User: How does the starting minibinder sit on its target, a DUF1259 domain-containing protein from Bacillales?

Target sequence: MKLSPEMMELAFMANFEKVGNQTIVMGEFALLEDEVNPVISELRKGKIEVSTLHNHMLGENPRIHYVHFQGTGKLDQLAQTVETAIKTTK

Starting binder: LSLDRRRRRLHIQLPPRDPSTSNRDAGEAVGLIGQAVARLWDGASARELARVVRSARRRRARIARRTPRDPRFVRFLAAARELLARQL

Predicted starting complex, target first:
Amino acid sequence: MKLSPEMMELAFMANFEKVGNQTIVMGEFALLEDEVNPVISELRKGKIEVSTLHNHMLGENPRIHYVHFQGTGKLDQLAQTVETAIKTTK
Amino acid sequence: LSLDRRRRRLHIQLPPRDPSTSNRDAGEAVGLIGQAVARLWDGASARELARVVRSARRRRARIARRTPRDPRFVRFLAAARELLARQL
Repeated sequence: MKLSPEMMELAFMANFEKVGNQTIVMGEFALLEDEVNPVISELRKGKIEVSTLHNHMLGENPRIHYVHFQGTGKLDQLAQTVETAIKTTK
Repeated sequence: LSLDRRRRRLHIQLPPRDPSTSNRDAGEAVGLIGQAVARLWDGASARELARVVRSARRRRARIARRTPRDPRFVRFLAAARELLARQL
């Protein structure tokens, strides 16, 4: 089944919370298959961990994957890492 | 996009994208918002935050003129600017 762009739900979400002098980020990125590894590479370069990678739905076309990520650090550095990861997608 | 000042929480939700369009503007928006909120959490004045936002918008506007812009991210950036201005 071929999905329209709006049905693909290729969205991005992140929550940042300041705890003491650190910021916690938790989020998810819905990605096409060929976007997964570049996104993970940029997240890890900025020391953001990938907690889960999973399929969106069985049998869908195109294949959509969710990358869940988490990290702790300075908000501006975390946001910079996330910006770079987002920029690897088209 | 929402900012809870009392709990110091920032929620960023980008609208779904068309895979045929560039995510560059969306990425820059996330970076800009993060930089502005980091300054806010460090006690920056509304004037300082407005200056940072203006500078980043000018740089990004020049880039956007060279590439097609996704209307979803134009609305997202406007909402982010409004949210930051109202919270400050």

Reply: All structures and binding outcomes here are computed by a model, with nothing measured experimentally. Binder residues 8 to 14 run along a target strand, making backbone hydrogen bonds with K18, F16, A14 and F12. The binder's first helix lies against target L75, D76, I86 and K87, and its loop residue R17 forms a salt bridge with target E35.

User: What do the replacements R8G, in the binder's strand, and V30F, in its first helix, do?

Reply: Predicted affinity rises, making this design the current lead. V30 meets only target I86, whereas F30 also reaches A14, F16, A79 and V82, apparently filling a hydrophobic pocket between strand and helix. G8 keeps the backbone bond to target K18 while removing a positive charge beside it. Either replacement could be responsible.

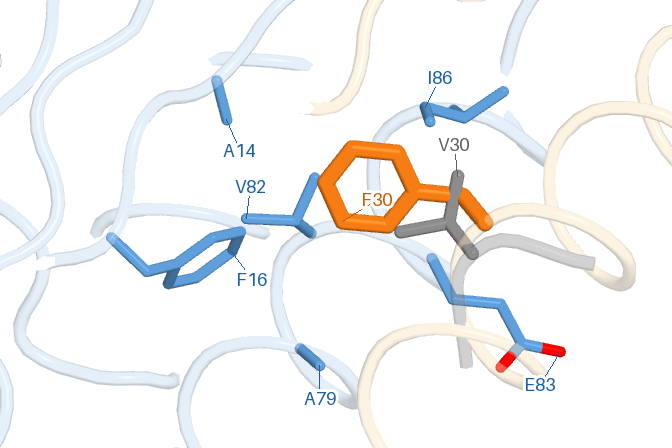
V30F with target A14, F16, A79, V82, E83 and I86 (old side chain gray, new orange, target residues blue). These views use one predicted model apiece and draw its polar contacts as dashes; the text counts only contacts that most of the models share.

User: What about R7Y, just before the strand, with W41Y in the first helix?

Reply: The design is predicted to bind more weakly than the current lead. Position 7 only grazes the target either way. W41 spans target F16, E17, K18, T23 and L75, but the smaller tyrosine retains just K18 and L75. That lost coverage is the likelier cause.

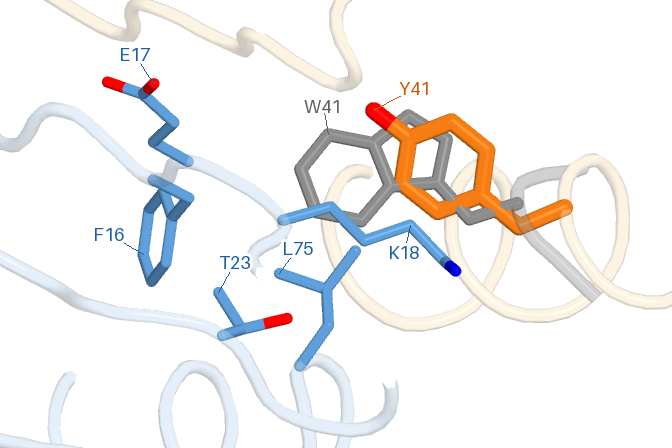
W41Y with target F16, E17, K18, T23 and L75.

User: And L14F with P16S, in the loop after the strand?

Reply: The pair is predicted to be very harmful. F14 keeps the backbone bond to target F12 but loses leucine's side-chain contact with it. S16 gains hydrogen bonds to target L10 and A11, while binder F30 loses target F16. The rearranged loop may disturb the pocket.

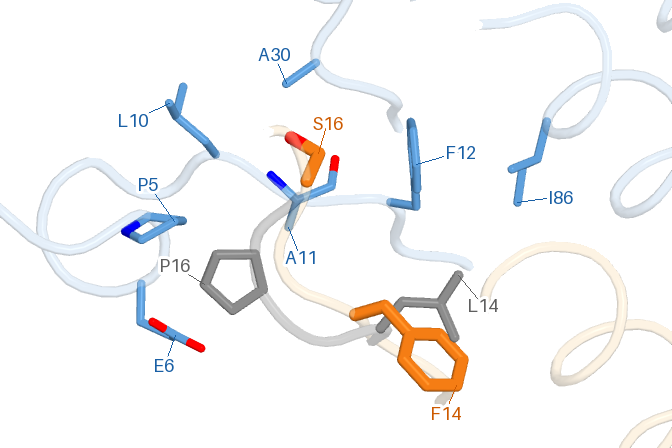
P16S and L14F with target P5, E6, L10, A11, F12, A30 and I86.

User: How does L14I fare alongside V37E in the first helix?

Reply: Binding becomes far less likely, by the model, which cannot place the binder reliably. In the current lead, L14 touches target F12 and V37 touches target L75. A charge beside that leucine could be costly, as could isoleucine's different branching, but there are no dependable new contacts to check.

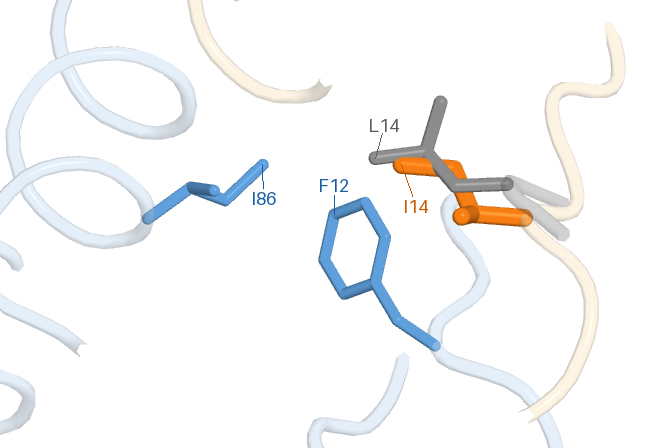
L14I with target F12 and I86.

User: What happens with A26V, in the first helix?

Reply: It is predicted to bind more tightly and becomes the current lead. A26 has no consistent target contact, while valine brushes target F12 and I86, and binder F30 gains target E83. The extra nonpolar bulk probably fills the pocket's rim.

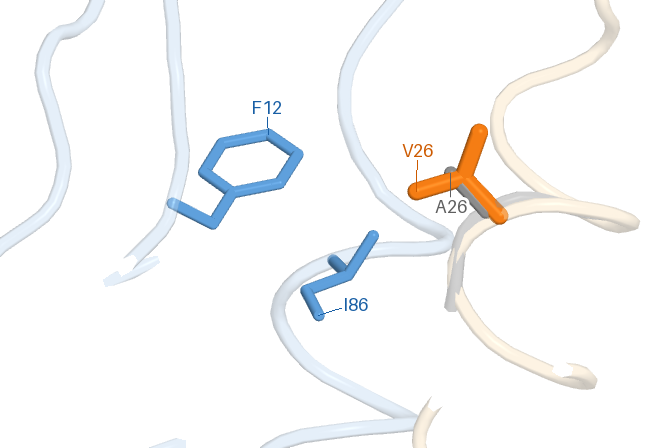
A26V with target F12 and I86.

User: And H11N in the strand, with N23S in the first helix?

Reply: Together they are predicted to be helpful, so both join the current lead. N11 keeps histidine's hydrogen bond to target N15 but gives up M13. N23 bonds to target T89 and the K90 backbone; the shorter serine bonds to the K87 and T89 backbones, perhaps seating the helix better. Their separate contributions are unknown.

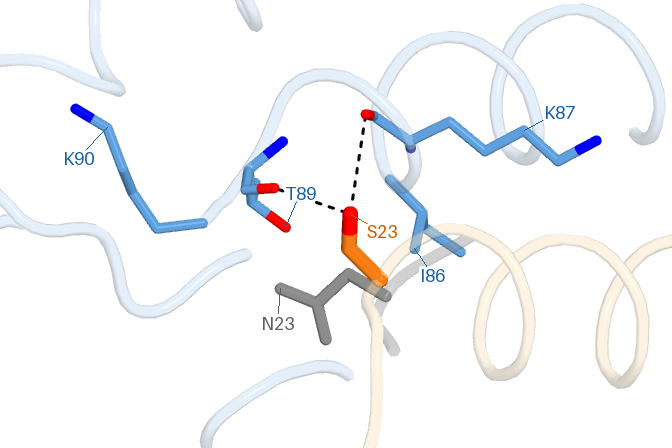
N23S with target I86, K87, T89 and K90.

User: What comes of R9Y in the strand plus G27N in the first helix?

Reply: Predicted affinity falls sharply, and the model finds no trustworthy placement. Tyrosine cannot keep R9's salt bridge with target E17, and asparagine adds bulk where G27 lies close to target E83, I86 and K87. Either could matter.

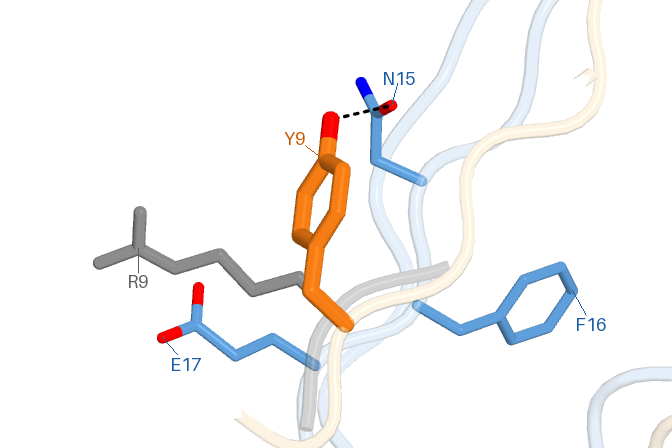
R9Y with target N15, F16 and E17.

User: What does Q13N do, at the end of the strand?

Reply: It is predicted to be harmless but no improvement, so Q13 stays. The shorter amide still touches target M13 but loses hydrogen bonds to the target's E9 and F12 backbones, suggesting these are dispensable.

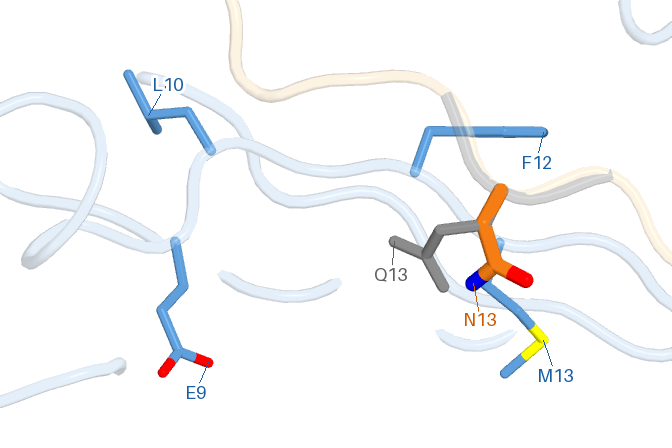
Q13N with target E9, L10, F12 and M13.

User: How about S23W combined with W41Y?

Reply: This design is much less likely to bind, by the model. W23 loses serine's bonds to target K87 and T89 and only skims the surface. Y41 again gives up target F16, E17 and T23. Both ends of the helix seem to lose their hold.

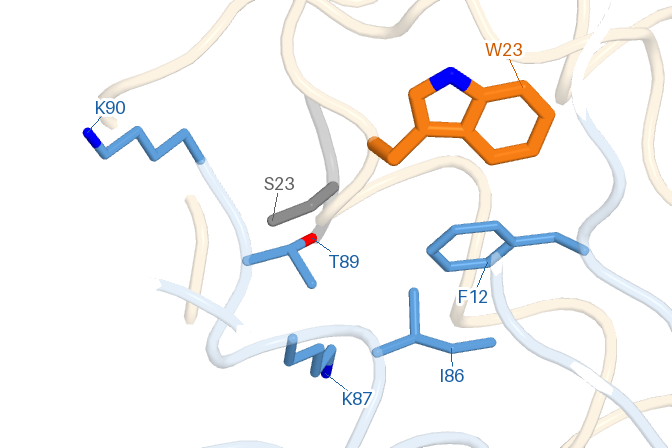
S23W with target F12, I86, K87, T89 and K90.

User: And L10A, in the binder's strand?

Reply: Predicted affinity drops steeply. Alanine keeps the backbone bond to target F16 but loses leucine's contact with its ring. Strand pairing evidently needs side-chain support here.

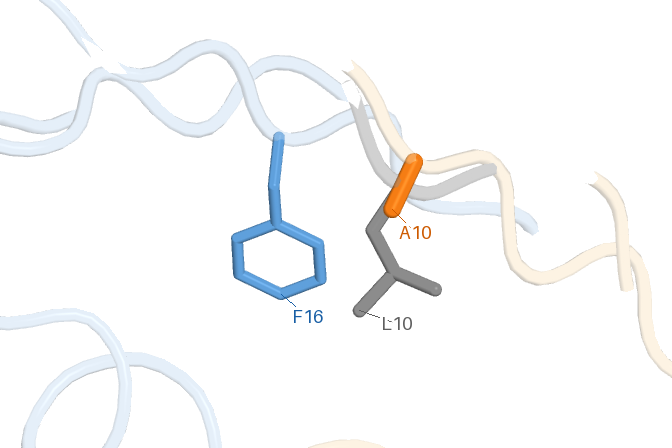
L10A with target F16.

User: What about R59Y and R72S, in the second and third helices?

Reply: The design is predicted to bind far more weakly. R59 grazes target E83 and R72 grazes target P5, and neither replacement keeps a consistent contact. Such slight losses do not explain the result well; the arginines may support the binder's fold or overall charge.

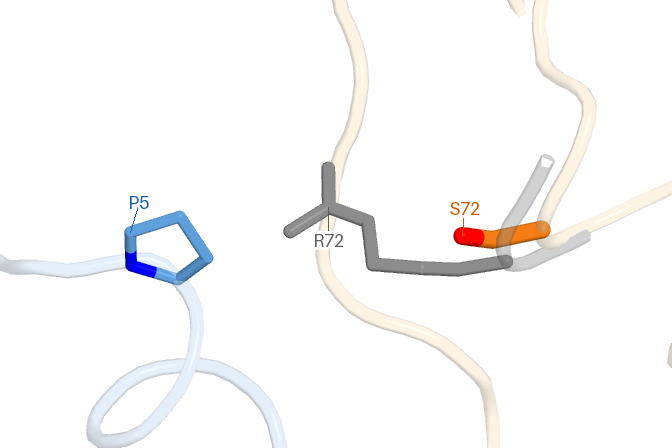
R72S with target P5.

User: What does G27N do by itself?

Reply: It is predicted to be strongly harmful. Compared with glycine's light touch, asparagine presses against target I86 and K87 and bonds to the I86 backbone, but binder S23 loses its bonds to target K87 and T89. The side chain probably wedges the helices apart, which could also account for the result with R9Y.

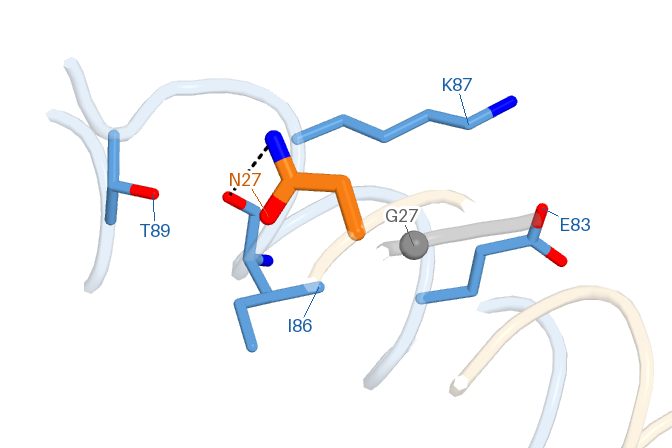
G27N with target E83, I86, K87 and T89.

User: And R9Q in the strand, with P16R in the loop?

Reply: Predicted affinity is about unchanged, and neither is kept. Q9 still touches target E17 but loses the salt bridge. Where P16 meets target M8 and E9, R16 reaches L10, A11, F12 and A30 and forms a salt bridge with E35. Binder R17 loses its bond to target A30, so gains and losses may cancel.

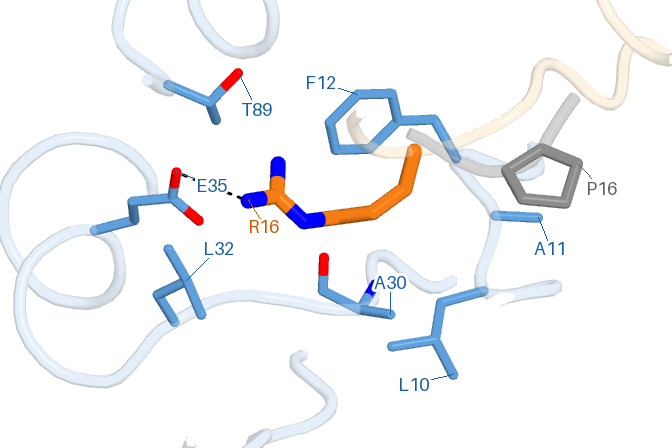
P16R with target L10, A11, F12, A30, L32, E35 and T89.

User: How does R17M, in the same loop, turn out?

Reply: The model expects weaker binding. Arginine bonds to the target's A30 backbone and pairs with E35, while methionine makes no lasting contact. This spot appears to want a positively charged hydrogen-bond donor.

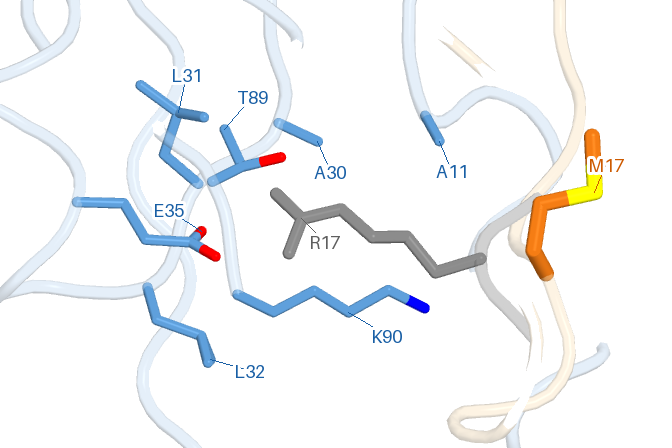
R17M with target A11, A30, L31, L32, E35, T89 and K90.

User: What about L10F with Q35R, in the first helix?

Reply: Predicted affinity falls a long way. F10 keeps leucine's contacts with target F16, but binder F30 loses target A14, hinting at crowding. R35 trades glutamine's bond to the target's D76 backbone for a salt bridge with E83. The blame cannot be divided.

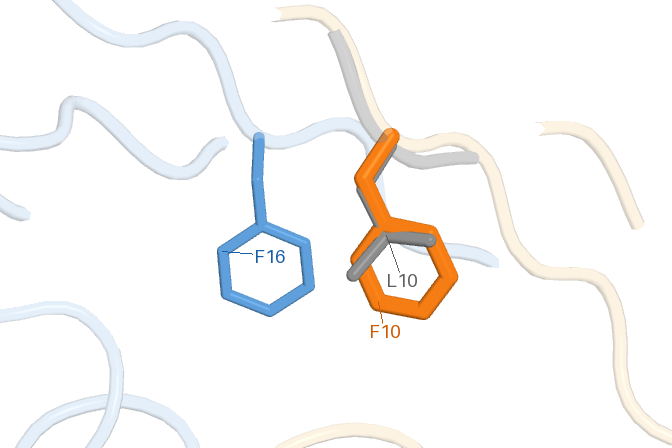
L10F with target F16.

User: And E28M with G31A, both in the first helix?

Reply: By the model, binding is much less likely. Position 28 remains marginal to target E83 and K87. A31 touches target E83 more firmly than glycine, while binder F30 loses E83 and binder Q35 loses its bond to target D76. Even a methyl group may hold the helix off, though the lost charge at 28 could contribute.

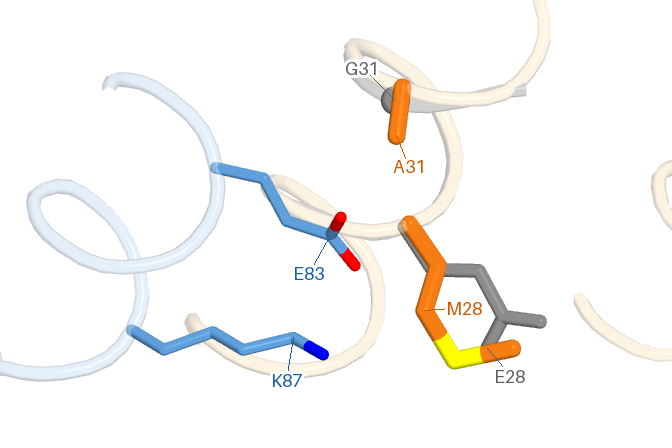
E28M and G31A with target E83 and K87.

User: What does L10F do when paired with R59H?

Reply: The combination is predicted to be very harmful. H59 loses arginine's faint contact with target E83. F10 still meets target F16, but binder W41 loses target F16 and E17, and binder F30 again loses A14. Crowding by the ring fits both L10F designs, although neither isolates it.

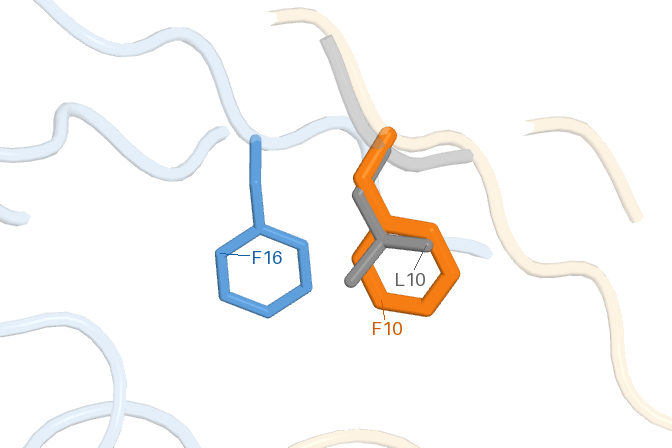
L10F with target F16.

User: Which design is best overall?

Reply: The current lead, carrying R8G, H11N, N23S, A26V and V30F. It is predicted to bind far more tightly than the start, with a confidently modelled interface.

Final binder: LSLDRRRGRLNIQLPPRDPSTSSRDVGEAFGLIGQAVARLWDGASARELARVVRSARRRRARIARRTPRDPRFVRFLAAARELLARQL

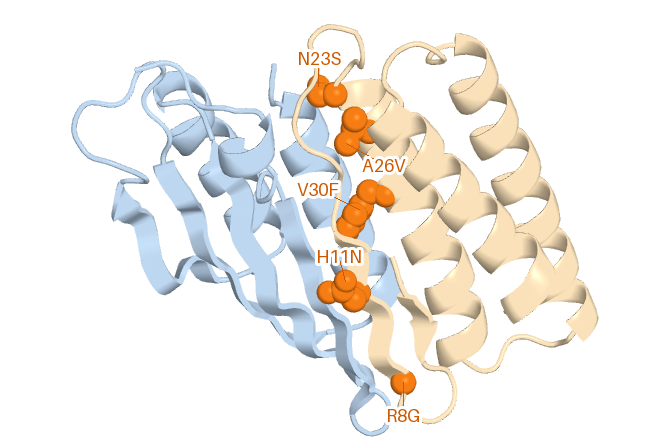
The whole final complex, target pale blue and binder pale orange, with side chains that differ from the start as orange spheres.

User: So what does this target want from a binder?

Reply: The predictions favor a strand paired with the target's edge from F12 to K18, backed by a close-fitting hydrophobic helix. On the binder, they favor phenylalanine at 30 for the pocket around target A14, F16, A79, V82 and I86, valine at 26 on its rim, leucine at 10 against target F16, and tryptophan at 41 spanning target F16 to L75. Arginine suits position 17, facing target E35, and small polar serine suits 23, by the target's K87 backbone.

They argue against shrinking binder L10, removing R17's charge or adding bulk at G27. Less certainly, since these replacements come in pairs, they disfavor aromatics at 10, 14 and 23, tyrosine at 41, a charge at 35 or 37, a side chain at 31, and replacing the outlying R59 and R72. New contacts seem to help only when they leave the existing fit intact.